# Minibinder mutations at the strand edge of a bacterial domain

An isoleucine on an exposed strand marks this site, offering both backbone hydrogen bonds and a hydrophobic side chain. It belongs to the target, a bacterial gamma-butyrobetaine hydroxylase-like N-terminal domain-containing protein. All structures and binding changes here come from a model's assessment of each variant's interface, not from measurements.

Target sequence: MSEPHVDPLRIEPTEDRERLQIEWKDGVVSEYVPRYLRLLCPCAGCVDEMSGVRTLIPESVDANIYPTAIHYIGQYALQFVWSDGHSTGLYTFEYLREIWDAEPGSL

Starting 81-residue binder: GPPNPFALIFDSEGNLLGFATRDAEFYRILREWIREVKDDPEIVAELRAASEFYEERGDSRGLLRFVKRRLRVYLRRRRRQ

Predicted structure:
Amino acid sequence: MSEPHVDPLRIEPTEDRERLQIEWKDGVVSEYVPRYLRLLCPCAGCVDEMSGVRTLIPESVDANIYPTAIHYIGQYALQFVWSDGHSTGLYTFEYLREIWDAEPGSL
Amino acid sequence: GPPNPFALIFDSEGNLLGFATRDAEFYRILREWIREVKDDPEIVAELRAASEFYEERGDSRGLLRFVKRRLRVYLRRRRRQ
């Protein structure tokens, strides 16, 4: 039984195309600036697994970075293929909700 | 970024969930169309095959052109109804 708050129903750009929207089966609609998602990449090249310290240098990420493909991994995560060629991050649906739920003013 | 970013997004069962694009000219038309055809298994299978083909070649511009062409055919048929 899937949990509706971590089960995407729809993934589309916002009207101004500045963000990607995910509608979840619990009715929440989250939004993500693509560069912000790229800066939060959880892979071992972007985060030191032992310390949890983010090693990715923000200035190394193109201001116009955008996905060129987005793949489901199993039933629990997305793999973003970024326009800079980076594709090693696995964004679990739980992680994507944590990003959104932690935003000031989200509720 | 240098590529023309466009992606179609399918879940693990092959259902069409959406898309990603920066293309302002086609955004609303693409959104409407994708929401209409997501339950048509023949169109979804065609879009999935095209997405795989162009991704293997690193050609998201080719995928966008394919989708725009398919959309024009769809709109022509809808207009005749």
């Amino acid at each position: 039984m899937s949990e509706p708050h971590v089960d995407p129903l729809r993934i589309e750009p916002t009207e101004d195309r500045e963000r990607l929207q995910i509608e979840w089966k619990d009715g929440v609609v989250s939004e993500y600036v693509p560069r912000y998602l790229r800066l939060l990449c959880p892979c071992a090249g972007c985060v030191d697994e032992m310390s949890g310290v983010r090693t990715l240098i923000p200035e190394s990420v193109d201001a116009n970075i955008y996905p060129t493909a987005i793949h489901y991994i199993g039933q629990y995560a997305l793999q973003f293929v970024w326009s800079d060629g980076h594709s090693t991050g696995l964004y679990t649906f739980e992680y994507l909700r944590e990003i959104w739920d932690a935003e000031p003013g989200s509720l | 970024g240098p590529p023309n970013p466009f992606a179609l997004i399918f879940d693990s069962e092959g259902n069409l969930l959406g898309f990603a694009t920066r293309d302002a000219e086609f955004y609303r038309i693409l959104r409407e169309w994708i929401r209409e055809v997501k339950d048509d298994p023949e169109i979804v299978a065609e879009l999935r095959a095209a997405s795989e083909f162009y991704e293997e070649r690193g050609d998201s511009r080719g995928l966008l052109r394919f989708v725009k062409r398919r959309l024009r055919v769809y709109l022509r048929r809808r207009r005749r109804q």

The binder's second strand pairs with target Ile11, while its first lies against target Ala69 and Ile70. Each trial mutates the parent sequence, meaning the best binder so far.

## The first helix and the N-terminal loop

Trial 1 puts tyrosine in place of Arg35, a first-helix residue that forms a salt bridge with target Glu12 near target Arg10. The predicted effect is strongly negative. No reliable binding mode emerges, suggesting that the bridge outweighs any repulsion between the arginines.

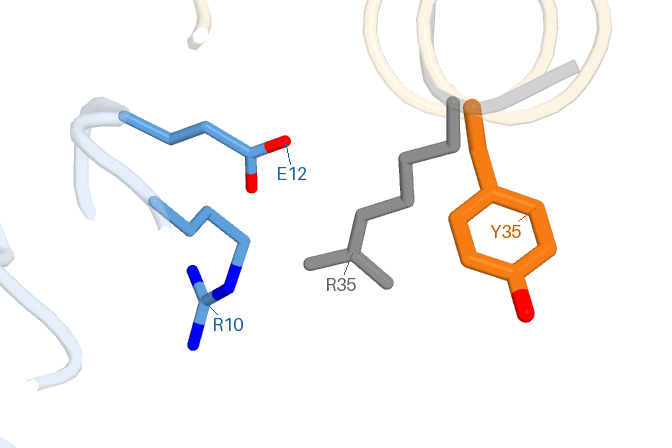
Tyrosine (orange) in place of Arg35 (gray), overlaid on the parent's pose beside target Arg10 and Glu12 (blue). Here and below, any dashes link polar atoms that lie close in one sampled model; a bond that most other predictions lack is treated as absent in the text.

Trial 2 combines tyrosines in place of loop residues Pro3 and Pro5 with histidine in place of Arg28. Pro3 has no steady contact, Pro5 rests on target Tyr66, and Arg28 pairs with target Glu15. The variant is predicted to bind far worse. Its placement is uncertain, so lost loop rigidity and lost charge cannot be told apart.

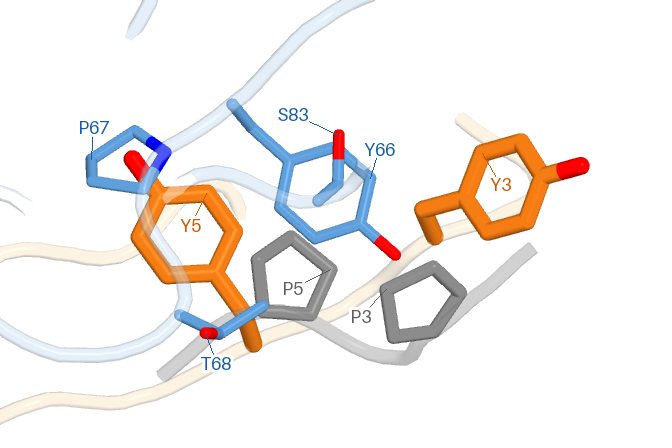
Tyrosines in place of Pro3 and Pro5, with target Tyr66, Pro67 and Thr68.

## The strands and their adjoining loops

Trial 3 tries tryptophan in place of Ala20, which touches target Tyr66 from the second strand. This is predicted to be helpful, and Trp20 joins the parent sequence. It contacts target Pro13, Arg19, Leu20, Pro34, Pro67 and Ile70, and hydrogen-bonds to the backbone of that Pro67. Binder Ser12 gains a hydrogen bond, while binder Ala7, Thr21 and Arg22 lose contacts. The indole probably compensates by filling a largely hydrophobic pocket beyond alanine's reach.

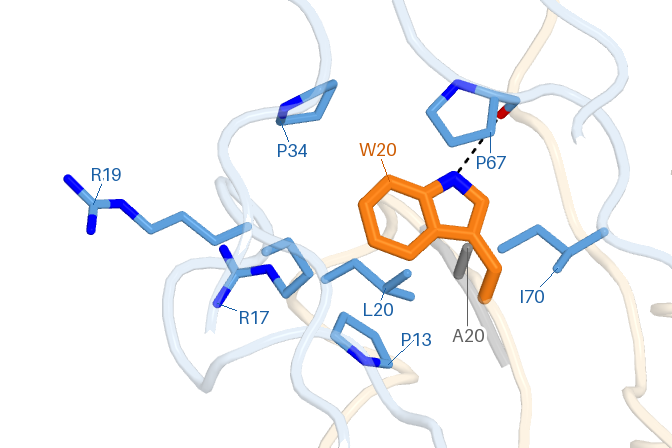
Tryptophan in place of Ala20, with target Pro13, Leu20, Pro34, Pro67 and Ile70.

Trial 4 places tyrosine in place of that Trp20, glutamate in place of Ser12 and tyrosine in place of Arg22. Ser12 hydrogen-bonds to the backbone of target Gly74, and Arg22 leans on target Tyr66. Together they are predicted to be very harmful. No dependable complex forms in the model. Poorer pocket filling is plausible, but no mutation is isolated.

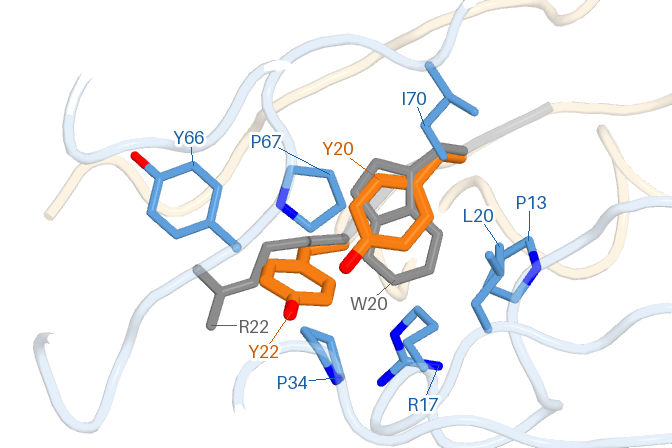
Tyrosines in place of Trp20 and Arg22, with target Pro13, Pro34, Tyr66 and Pro67.

Trial 5 brings tyrosine in place of Ser12, methionine in place of Leu17 and tyrosine in place of Gly18. Ser12 meets target Gly74, Leu17 pairs with target Ile11 and touches target Tyr72, and Gly18 grazes target Ile11 and Glu12. Predicted binding is far worse, with no trustworthy placement. The added rings may crowd the interface.

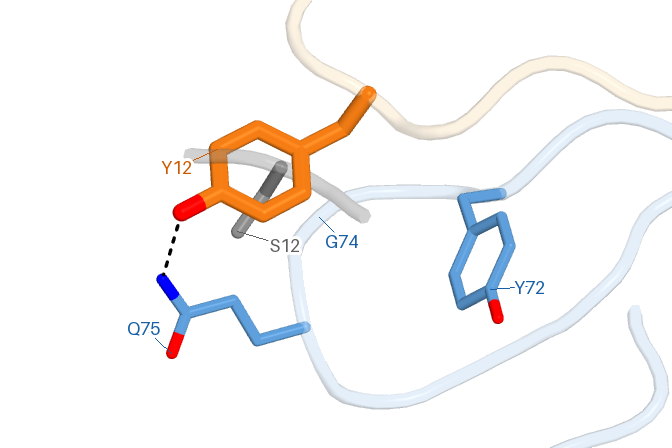
Tyrosine in place of Ser12, with target Tyr72, Gly74 and Gln75.

Trial 6 tests threonine in place of Arg22, the loop residue against target Tyr66. It is predicted to be harmless but brings no gain, so the parent sequence stays. Thr22 only brushes target Arg17, which suggests the arginine's packing is dispensable.

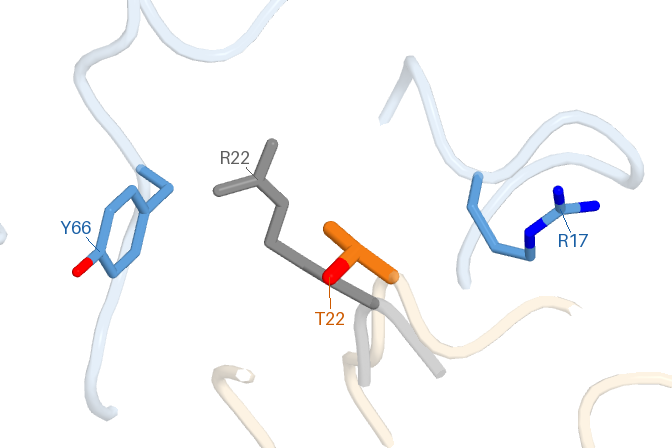
Threonine in place of Arg22, with target Arg17 and Tyr66.

In trial 7, arginine stands in place of Asp11, a loop residue lying against target Tyr72. The predicted effect is sharply negative. The model cannot settle on a complex, perhaps because a long, positive side chain does not fit this turn.

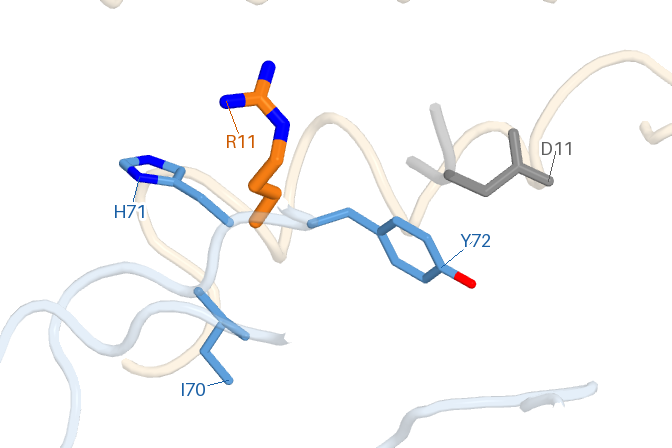
Arginine in place of Asp11, overlaid on the parent's pose beside target Ile70, His71 and Tyr72.

Trial 8 uses glutamate in place of Thr21, a loop residue in light contact with target Pro13 and Arg17. The variant is predicted to bind worse. Glu21 makes the same faint contacts, leaving the loss unexplained.

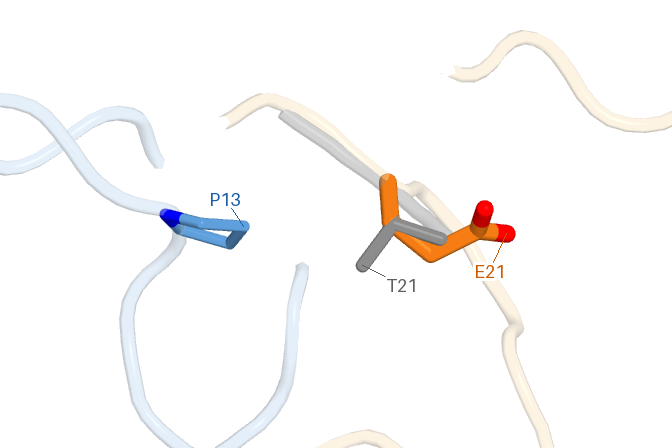
Glutamate in place of Thr21, with target Pro13.

Trial 9 puts lysine in place of Gly18, which skims target Ile11 and Glu12 from the second strand. This is predicted to be very harmful, and no reliable arrangement appears. As with tyrosine in trial 5, there may be too little room for a large side chain.

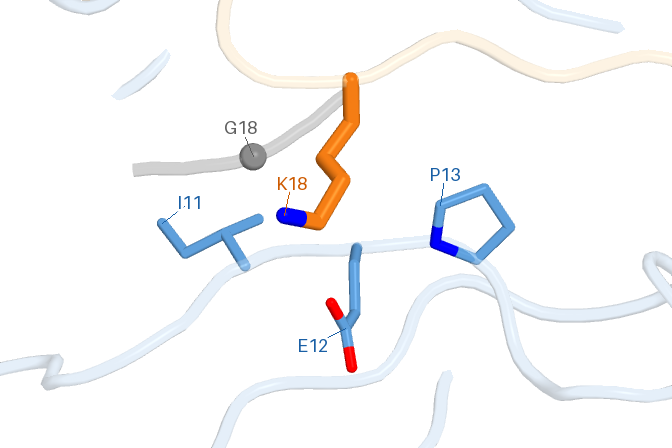
Lysine in place of Gly18, with target Ile11, Glu12 and Pro13.

Trial 10 has lysine in place of Leu17, leucine in place of Arg28 and lysine in place of Arg35. Leu17 contacts target Ile11 and Tyr72, while the arginines pair with target Glu15 and Glu12, respectively. The combination is predicted to bind much worse. Lys17 keeps the leucine's contacts and adds target Pro8 and Leu9, but both salt bridges vanish. Their loss is a likely cause, though unproven.

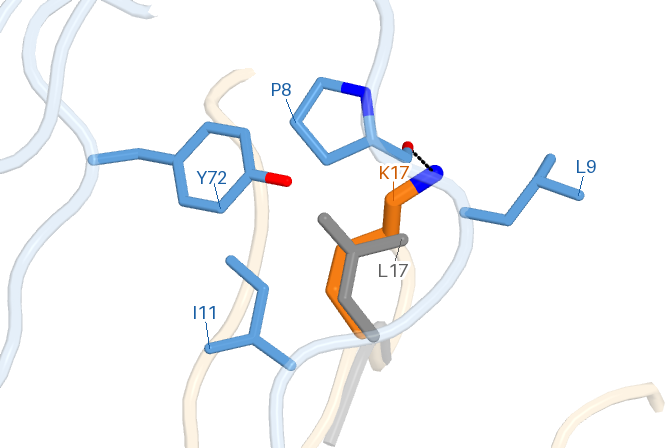
Lysine in place of Leu17, with target Pro8, Leu9, Ile11 and Tyr72.

## The first strand and its surroundings

Trial 11 tries valine in place of Phe10, a first-strand residue that hardly reaches target Tyr72. The predicted effect is strongly negative. Val10 keeps that marginal contact, binder Ala7 gains packing with target Ala69, and binder Arg22 pairs with target Glu18. These contacts do not explain the drop; the ring may support the binder's own fold.

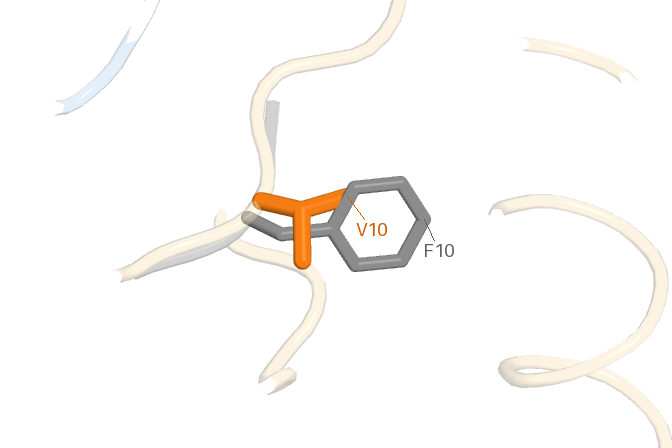
Valine in place of Phe10, with no target residue close enough to draw.

Trial 12 combines phenylalanine in place of Ala7, threonine in place of Arg22 and glutamate in place of Arg61. Ala7 grazes target Thr68 and Ala69, Arg22 touches target Tyr66, and third-helix Arg61 has no steady contact. The variant is predicted to bind better, and all three mutations enter the parent sequence.

Phe7 lies across target Pro67, Thr68, Ala69 and Ile70, although binder Trp20 loses its hydrogen bond. The ring's broad packing is the likeliest contributor, since Thr22 alone is neutral and Glu61 stays off the target, but Phe7 is not tested separately.

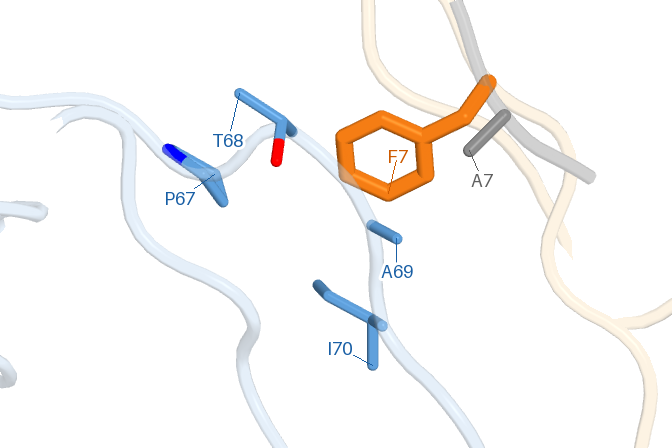
Phenylalanine in place of Ala7, with target Pro67, Thr68, Ala69 and Ile70.

Trial 13 sets lysine in place of Phe7 on that same patch. It is predicted to be very harmful. Lys7 touches target Ile70 and His71 instead, and binder Glu55 loses its hydrogen bond to that histidine. Among other shifts, binder Trp20 regains its hydrogen bond but leaves target Pro34. A flexible, charged chain probably covers this patch poorly.

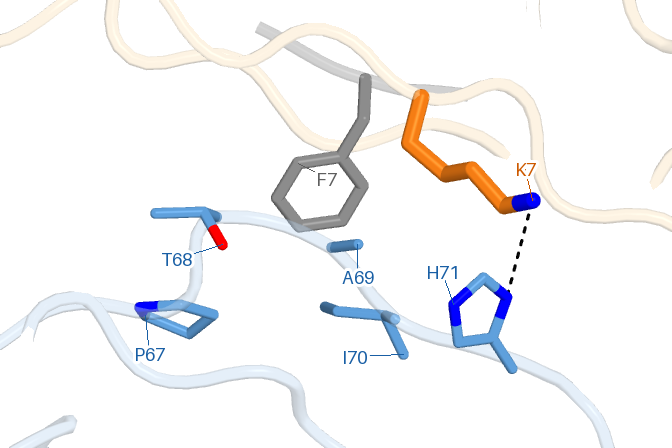
Lysine in place of Phe7, with target Pro67 through His71.

## The outer helices and the strand contacts

Trial 14 introduces arginine in place of Ala49, alanine in place of Ser60 and leucine in place of Arg77, all helical positions without steady target contacts. Predicted binding is essentially unchanged, and the parent sequence stays. The new residues also miss the target, which probably explains the indifference.

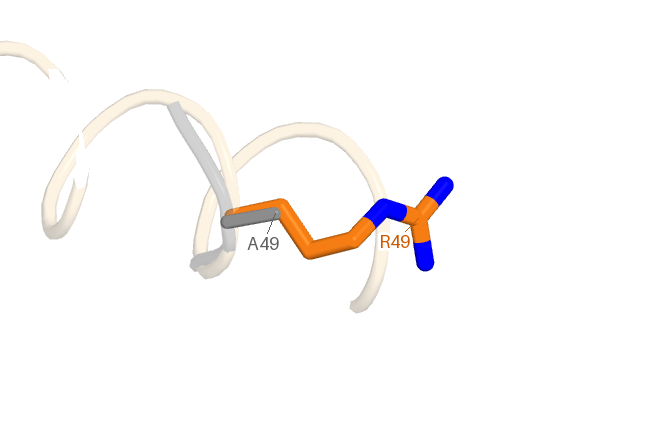
Arginine in place of Ala49, with no target residue close enough to draw.

Trial 15 puts proline in place of Phe7, which covers target Pro67 through Ile70. The predicted effect is negative. Pro7 retains target Thr68, Ala69 and Ile70 but misses target Pro67. Binder Pro3 and Glu55 lose packing, while binder Pro5 gains target Thr68. The smaller nonpolar ring seems to replace phenylalanine only partly.

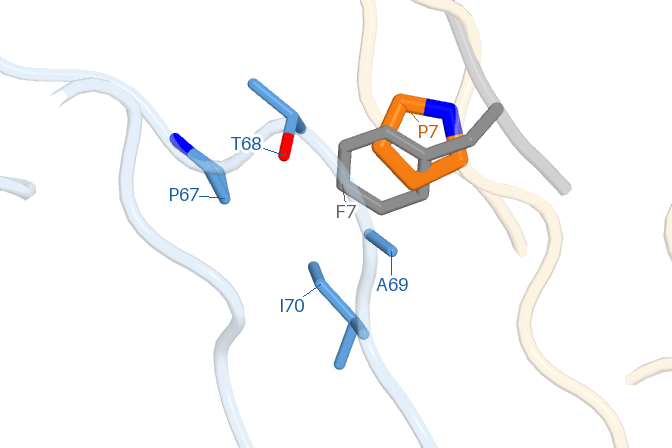
Proline in place of Phe7, with target Pro67 through Ile70.

Trial 16 tests asparagine in place of Asp11, valine in place of Leu17 and serine in place of Thr22. Asp11 and Leu17 touch target Tyr72, Leu17 also pairs with target Ile11, and Thr22 brushes target Arg17. The set is predicted to be neutral and is not carried forward. Those contacts persist, probably because the mutations are conservative, though binder Glu55 loses its packing against target His71.

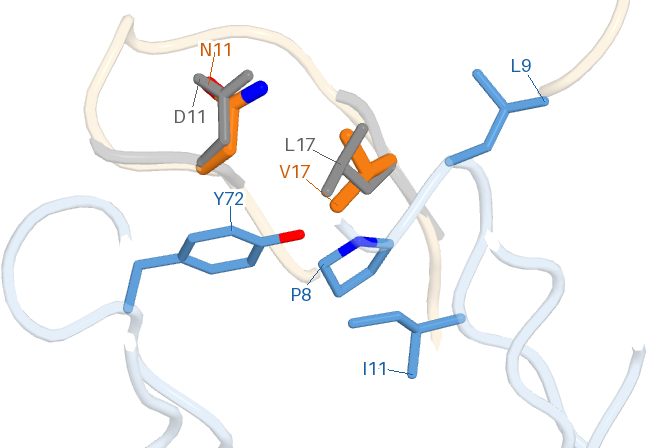
Valine in place of Leu17 and asparagine in place of Asp11, with target Ile11 and Tyr72.

## What this target wants from a binder

The best design comes from trial 12. It carries Phe7, Trp20, Thr22 and Glu61, and is predicted to bind far better than the start.

Final sequence: GPPNPFFLIFDSEGNLLGFWTTDAEFYRILREWIREVKDDPEIVAELRAASEFYEERGDSEGLLRFVKRRLRVYLRRRRRQ

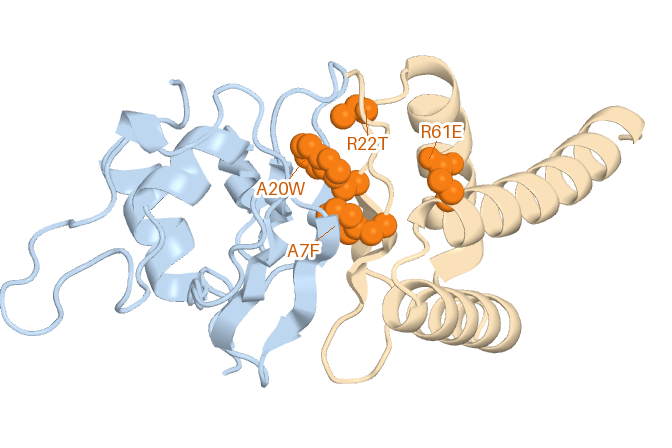
The final complex, with the target pale blue, the binder pale orange and the mutated side chains as orange spheres.

The predictions favor backbone pairing from binder Leu17 and Phe19 to target Ile11, supported by aromatic packing: tryptophan at binder position 20 in the proline-lined pocket, and phenylalanine at position 7 across target Pro67 through Ile70. They also favor keeping binder Arg35 opposite target Glu12. Binder Ile9, Tyr27 and Glu55 add contacts, though no trial tests them.

On the binder, the predictions support retaining Phe10 and Gly18 and keeping positions 11 and 12 small and polar, although position 12 changes only in combinations. They argue against glutamate at 21 and lysine or proline at 7. Position 22 and the outer helical positions tested appear more forgiving.